The target is D,D-heptose 1,7-bisphosphate phosphatase from Eubacteriales.

Target sequence: MKVVFLDRDGTIIEDYPDEKWGEVKTPVFLNGAIHTLKRLRESNYEIIILTNQYIINQGIISLEQYYEFTRRLVNILLDNDIVLKDIFFCPHTKEEGCKCYKPKPGLFEQATLKYPNIDLDESLLVGDSFCDIELGNRVGIKTYGINIKSDQFEYIEIESLQKLTDLLDLKEINIK

Starting nanobody, numbered sequentially: EVQLVESGGGLVQAGGSLRLSCVASGITKSRKRMAWYRQPPGNERDWVATIREQNTVYADSVKGRFTVSRDNAKNTLYLQMNSLEPEDTATYYCWDPRRAIWGQGTLVTVSS

Predicted structure:
Amino acid sequence: MKVVFLDRDGTIIEDYPDEKWGEVKTPVFLNGAIHTLKRLRESNYEIIILTNQYIINQGIISLEQYYEFTRRLVNILLDNDIVLKDIFFCPHTKEEGCKCYKPKPGLFEQATLKYPNIDLDESLLVGDSFCDIELGNRVGIKTYGINIKSDQFEYIEIESLQKLTDLLDLKEINIK
Amino acid sequence: EVQLVESGGGLVQAGGSLRLSCVASGITKSRKRMAWYRQPPGNERDWVATIREQNTVYADSVKGRFTVSRDNAKNTLYLQMNSLEPEDTATYYCWDPRRAIWGQGTLVTVSS
């Protein structure tokens, strides 16, 4: 199966300062995000979210608040005929020394161990922060960065997730 | 069963060079991507480099001193380490991202 690995905050939904997350009850989708996710599903991409959620272990939100927010996210996507393959998250602060805090590969390893049939050559990674771009490079998959400038990593700069629809249109033209 | 076996570690003086090897044994479909990591004594594993086909990305700490190459006919990944520093002392591992398989490691000690 081919996969689009996505960051959540700043990629699919609106991001906020850490201290504000306790007040955020419902995800606010970025412009064009739902449309792009629908197009990815129509193009036979499975969608897997890899997200750092260190505010959980910082105590800004509880694990229960994280799961409730996540259920609302999944339900909004289902109402738009979008089924996520899976969601992997890291609740740890960077100082805890876990294996899953991006750009460490632990969330990616959880996905490849659970889904050993992922075709990484046909898979993509998209994110809006340096930790996502570095993760994509560390695991060696095609990487897109939303409004990121770096001369250290190999990636394609895009202005929004919606830019992927242009790439999907090109692939459909070249199918034969 | 796929196994990764590193070799070529040893003791070297600062400024010296070593070449590490990682041999993949067992049946593998594709080896388009492979990585090197290192674990300094008492520390976490740190990323060193990843190769995808013939394109390689390096950590800043090794860029310009280390070179990854491979011999697909021998199923072998290489790490050429030049201008070695005491801070490069670590156990070096190769990693198959597709299969989430790590090698057992080879120790490199750089003496001042």
């Amino acid at each position: 199966m081919k996969v689009v690995f996505l960051d959540r905050d700043g990629t699919i939904i609106e991001d906020y300062p850490d201290e504000k997350w306790g007040e955020v009850k419902t995800p606010v989708f970025l412009n064009g995000a739902i449309h792009t996710l629908k197009r990815l599903r129509e193009s036979n991409y499975e969608i897997i979210i890899l997200t750092n959620q260190y505010i959980i272990n910082q105590g800004i939100i509880s694990l229960e608040q994280y799961y409730e927010f996540t259920r609302r996210l999944v339900n909004i996507l289902l109402d738009n005929d979008i089924v996520l393959k899976d969601i992997f998250f890291c609740p740890h602060t960077k100082e805890e020394g876990c294996k899953c805090y991006k750009p460490k590969p632990g969330l990616f390893e959880q996905a490849t161990l659970k889904y050993p049939n992922i075709d990484l050559d046909e898979s993509l990674l998209v994110g809006d922060s340096f930790c996502d771009i570095e993760l994509g490079n560390r695991v060696g998959i095609k990487t897109y960065g939303i409004n990121i400038k770096s001369d250290q990593f190999e990636y394609i700069e895009i202005e929004s997730l919606q830019k992927l629809t242009d790439l999907l249109d090109l692939k459909e033209i070249n199918i034969k | 069963e796929v196994q990764l076996v590193e070799s070529g570690g040893g003791l070297v003086q600062a400024g010296g060079s070593l070449r590490l090897s990682c041999v993949a044994s067992g049946i593998t479909k594709s080896r388009k991507r492979m990585a090197w990591y290192r674990q300094p004594p008492g520390n976490e594993r740190d990323w060193v480099a990843t190769i995808r086909e013939q394109n390689t990305v390096y950590a800043d700490s090794v860029k310009g001193r280390f070179t990854v190459s491979r011999d697909n006919a021998k199923n072998t990944l290489y790490l050429q380490m030049n201008s070695l520093e005491p801070e490069d002392t670590a156990t070096y591992y190769c990693w198959d991202p597709r299969r989430a398989i790590w090698g057992q490691g080879t120790l490199v000690t750089v003496s001042s």

All structures and outcomes here are computed predictions, and real binding may differ.

## Mutant 1

Problem: Binder T50 in CDR2 hydrogen-bonds to the backbone of target R138. In CDR3, W95 lies against target P105, E109 and V139, and R98 grazes L120. What do T50Y, W95G and R98S do?

Solution: The mutant is expected to be a much weaker binder than the start, with no reliable placement. Tyrosine may crowd the backbone contact, and glycine removes a large packing surface.

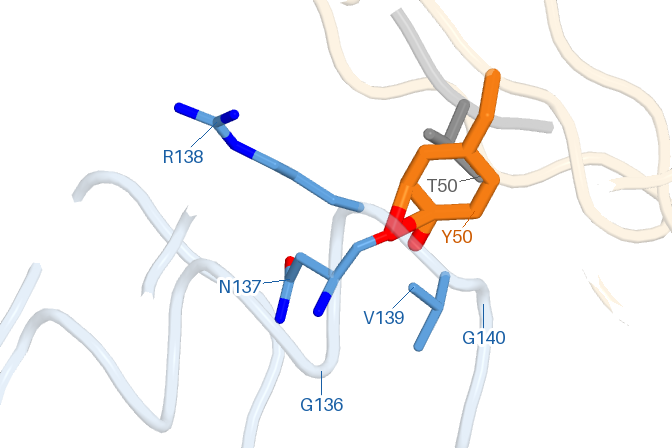
T50Y near target R138 and V139, with the old side chain gray, the new one orange and target residues blue. Only one of the repeated predictions is pictured each time, with dashes for its possible hydrogen bonds; some don't hold up in repeat predictions, and the text doesn't count them.

## Mutant 2

Problem: In CDR2, N55 hydrogen-bonds to target E154, V57 rests against N137, and Y58 brushes Q152. How do N55S, V57M and Y58E fare?

Solution: A much weaker binder is expected. Its position on the target is uncertain, and the modest original contacts do not explain so large a drop.

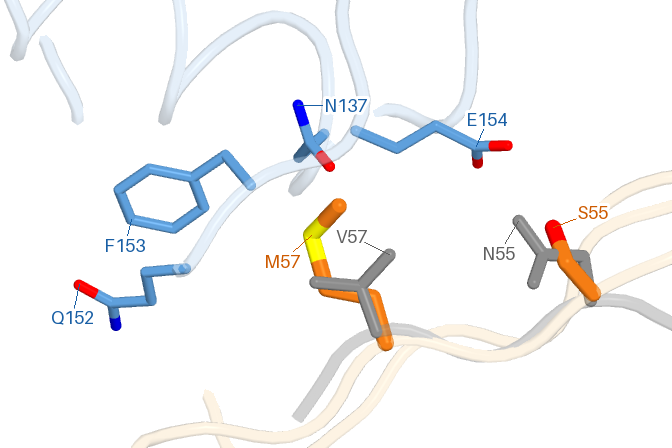
V57M and N55S, overlaid on the earlier pose, near target N137 and E154.

## Mutant 3

Problem: S30 in CDR1 has no lasting target contact, while P97 in CDR3 skims target F108, T112 and V139. What follows from S30R and P97G?

Solution: This pair is expected to give a weaker binder and cannot be docked with confidence. Glycine may loosen CDR3, although the arginine could also be responsible.

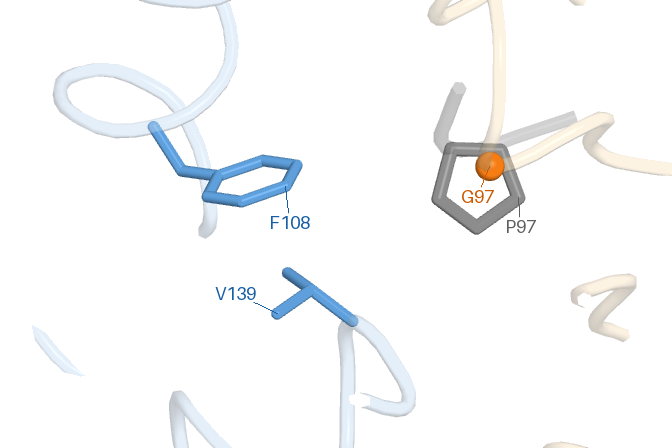
P97G, overlaid on the earlier pose, beside target F108 and V139.

## Mutant 4

Problem: R33 in CDR1 forms a salt bridge with target D121, hydrogen-bonds to the G140 backbone and lies against L120. What happens when R33S joins S30D, at a position without steady contact?

Solution: The expectation is a weaker binder, with no dependable pose. Serine lacks arginine's reach and charge, a plausible cause that is not isolated here.

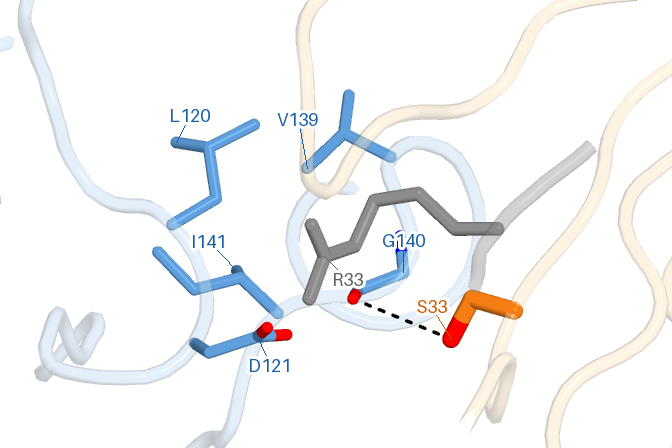
R33S near target L120, D121 and G140.

## Mutant 5

Problem: R33L replaces the partner of target D121, and P97N changes the light contact with target F108 and V139. What is the effect?

Solution: The mutant is expected to be a far weaker binder, and its placement is unresolved. Leucine cannot form a salt bridge, and polar asparagine probably suits the hydrophobic patch poorly.

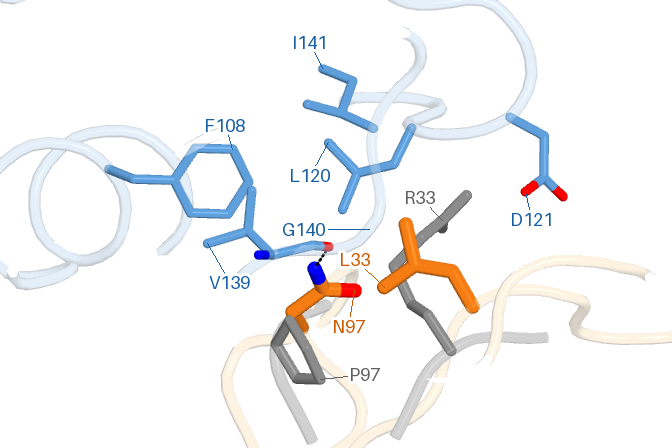
R33L and P97N near target F108, D121, V139 and G140.

## Mutant 6

Problem: N55 hydrogen-bonds to target E154, and P97 only skims F108, T112 and V139. How do N55K and P97I change things?

Solution: A stronger binder is expected, and it becomes the current lead. K55 forms a salt bridge with target E154, and I97 nestles against F108 and V139. Binder R33 gains a hydrogen bond to the target L120 backbone, while V57 leaves N137. Better hydrophobic filling is a plausible reason, though the substitutions are not tested apart.

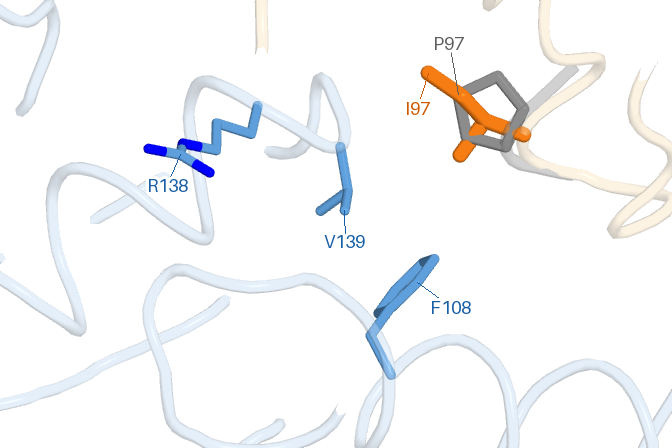
P97I beside target F108 and V139.

## Mutant 7

Problem: In the current lead, K29 in CDR1 has no steady contact, and A100 in CDR3 sits against target E109 and L113. What do K29F and A100T do?

Solution: Together they are expected to make a much weaker binder, with no trustworthy pose. The contacts do not explain this, and neither substitution can be blamed alone.

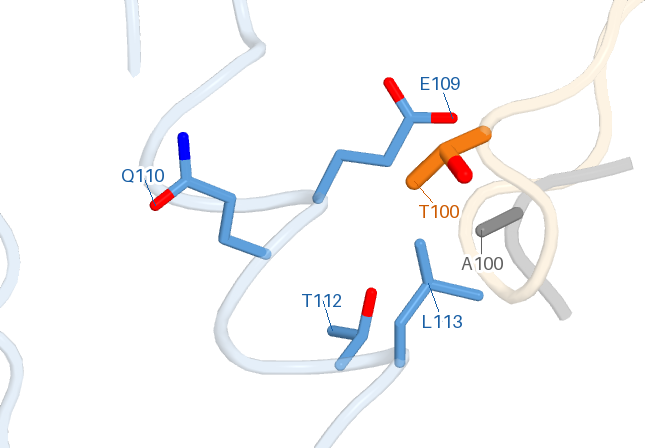
A100T, overlaid on the earlier pose, near target E109 and L113.

## Mutant 8

Problem: In CDR3, R98 lies against target L120, R99 has no lasting contact, and A100 meets E109 and L113. How do R98N, R99N and A100N fare?

Solution: This mutant is expected to be a stronger binder and takes over as the current lead. N98 and N100 touch the target only lightly and N99 stays free, but binder W95 now also reaches target F108. Removing two neighbouring positive charges may help the loop settle.

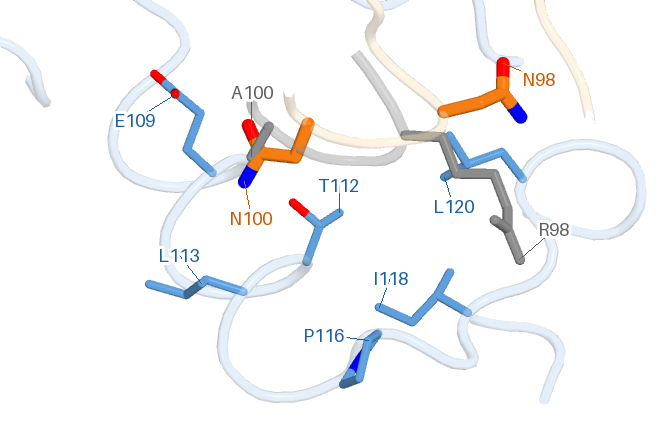
A100N and R98N near target E109, T112, L113 and L120.

## Mutant 9

Problem: W95 covers target P105, F108, E109 and V139, while N98 grazes L120. What comes of W95G and N98M?

Solution: A far weaker binder is expected, without a credible placement. Both mutants carrying W95G fare this way, suggesting that the large ring anchors the interface.

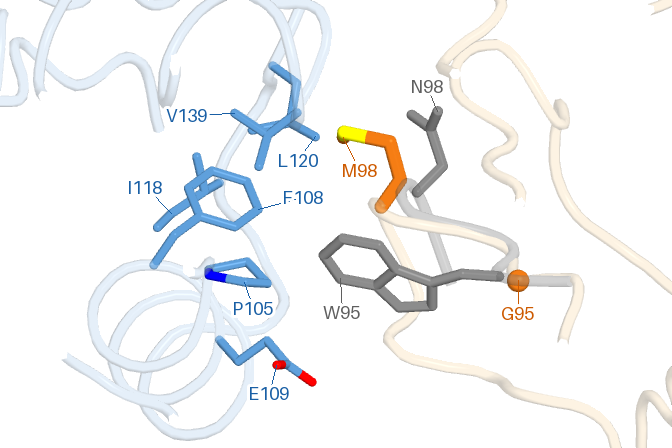
W95G and N98M, overlaid on the earlier pose, near target P105, F108, L120 and V139.

## Mutant 10

Problem: W95 and I97 both contact target F108 and V139. What happens with W95R and I97L?

Solution: The result is expected to be a much weaker binder, and its pose is uncertain. Arginine puts a charge on a largely hydrophobic patch, which seems more disruptive than exchanging isoleucine for leucine.

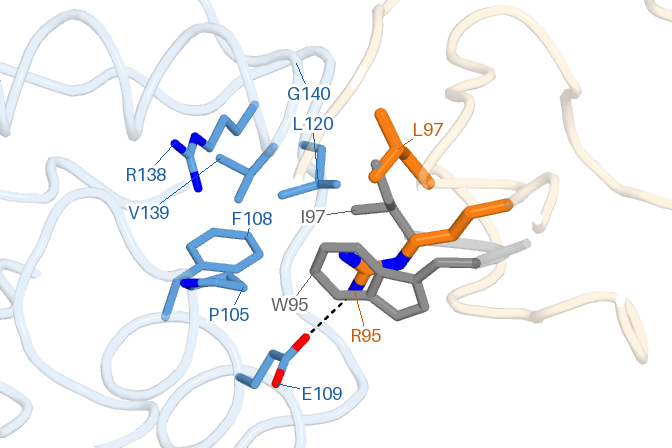
W95R and I97L near target P105, F108, E109 and V139.

## Mutant 11

Problem: N98 brushes target L120, and N100 brushes E109, T112 and L113. What do N98D and N100T bring?

Solution: The pair is expected to give a stronger binder, the new current lead. D98 still only grazes target L120, while T100 fits against T112 and L113. Either that fit or the added negative charge may help. Threonine is thus tolerated here, casting suspicion on K29F in mutant 7, although the loop differed then.

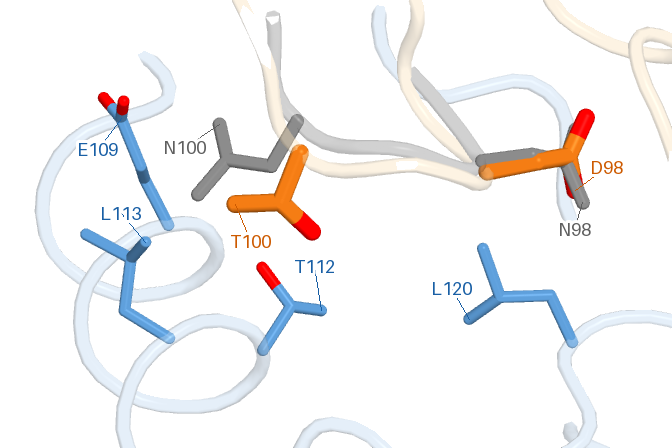
N100T and N98D near target T112, L113 and L120.

## Mutant 12

Problem: R52 in CDR2 hydrogen-bonds to the backbone of target G140, and I97 lies against F108 and V139. How do R52N and I97W fare?

Solution: A much weaker binder is expected, and the pose shifts. W97 spreads over target P105, F108, E109 and V139, but N52 loses the hydrogen bond. Binder W47 and W95 gain contacts, while Y37 leaves target P105 and R33 loses its L120 hydrogen bond and G140 packing. The bulky ring may displace the binder, with asparagine too short to hold it.

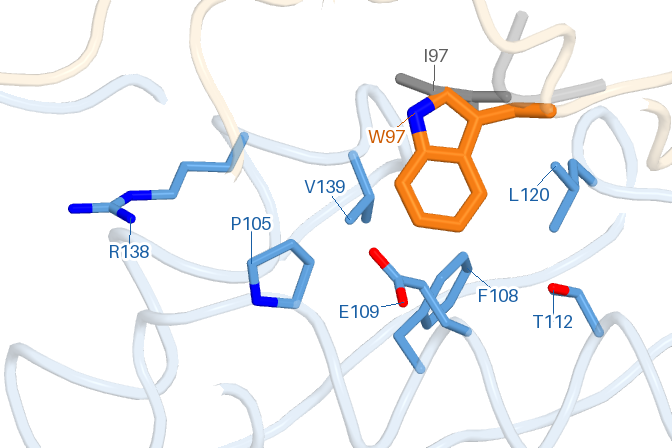
I97W beside target P105, F108, E109 and V139.

## Mutant 13

Problem: R52 bonds to the target G140 backbone, while W95 and I97 share target F108 and V139. What follows from R52G, W95Y and I97K?

Solution: This combination is expected to be a far weaker binder and has no reliable pose. Losing the hydrogen bond, shrinking the ring and burying a charge could each contribute.

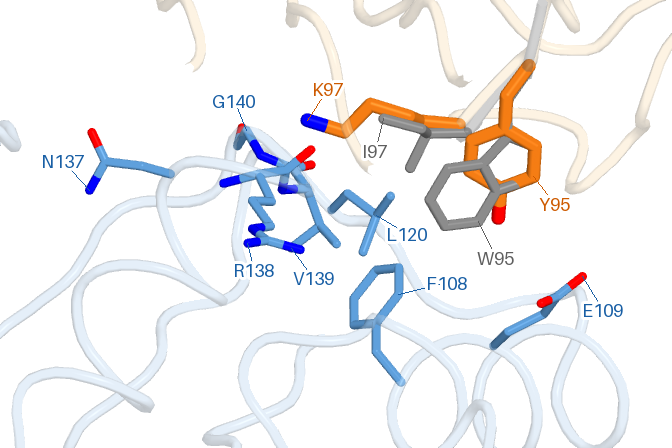
I97K and W95Y, overlaid on the earlier pose, near target F108, E109 and V139.

## Mutant 14

Problem: K55 forms a salt bridge with target E154, and V57 now rests against F153. What do K55Y and V57P do?

Solution: The mutant is expected to be a comparable binder, so the current lead stays. Y55 hydrogen-bonds to target N137 and the E154 backbone, P57 just brushes N137, and binder T100 gains a hydrogen bond to target T112. These gains may offset the lost contacts, or those contacts may matter little.

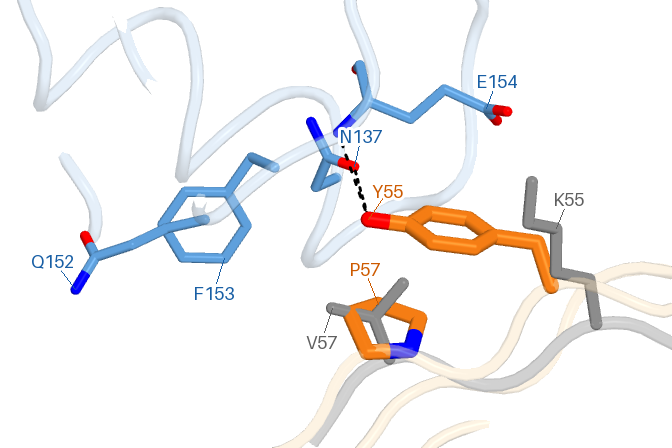
K55Y and V57P near target N137, F153 and E154.

## Mutant 15

Problem: K55 pairs with target E154, and T100 fits against T112 and L113. What is the effect of K55E and T100S?

Solution: A stronger binder is expected, and it becomes the current lead. E55 has no steady contact, and S100 only skims target T112 and L113. The contacts do not explain the gain, but the salt bridge appears dispensable, which points toward I97 as the useful change in mutant 6.

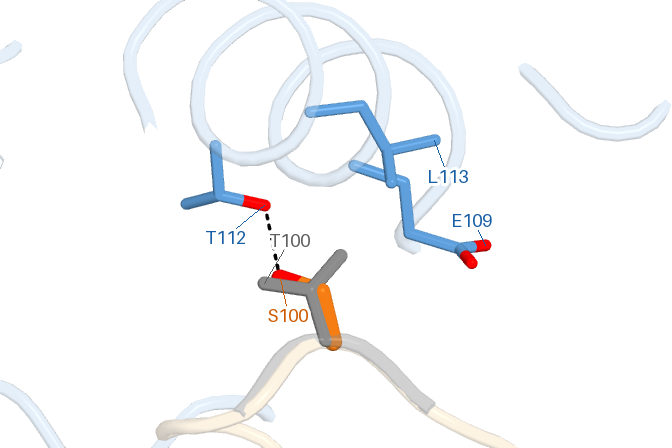
T100S near target E109, T112 and L113.

## What the target wants

Mutant 15 is the best overall, carrying N55E, P97I, R98D, R99N and A100S. It is expected to be a much stronger binder than the start, with a confidently modelled interface.

Final sequence: EVQLVESGGGLVQAGGSLRLSCVASGITKSRKRMAWYRQPPGNERDWVATIREQETVYADSVKGRFTVSRDNAKNTLYLQMNSLEPEDTATYYCWDIDNSIWGQGTLVTVSS

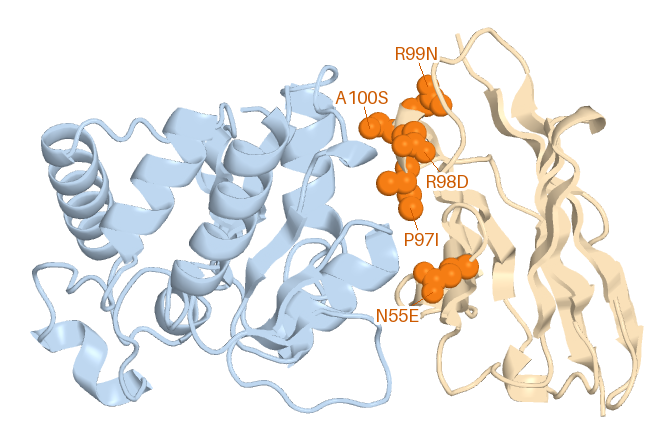
The final complex, with the target pale blue, the binder pale orange and the changed side chains as orange spheres.

The predictions favor covering target P105, F108 and V139 with binder W95 and a medium-sized hydrophobic neighbour, I97. Around them, they favor keeping binder K32 and R33 positive beside target D121, with small T50 and long R52 bonding to the backbones of R138 and G140.

Untested framework contacts complete the modelled interface: binder Y37 with target P105, E44 with K104, W47 with R138 and F153, D60 with Q152, and W102 with E109.

At the rim, the predictions favor compact polar or acidic residues at binder positions 98 to 100, and position 55 needs no salt bridge. They disfavor replacing R33, T50, R52 or W95, and putting glycine, a polar side chain or tryptophan at 97. Because every mutant combines substitutions, these preferences remain inferences.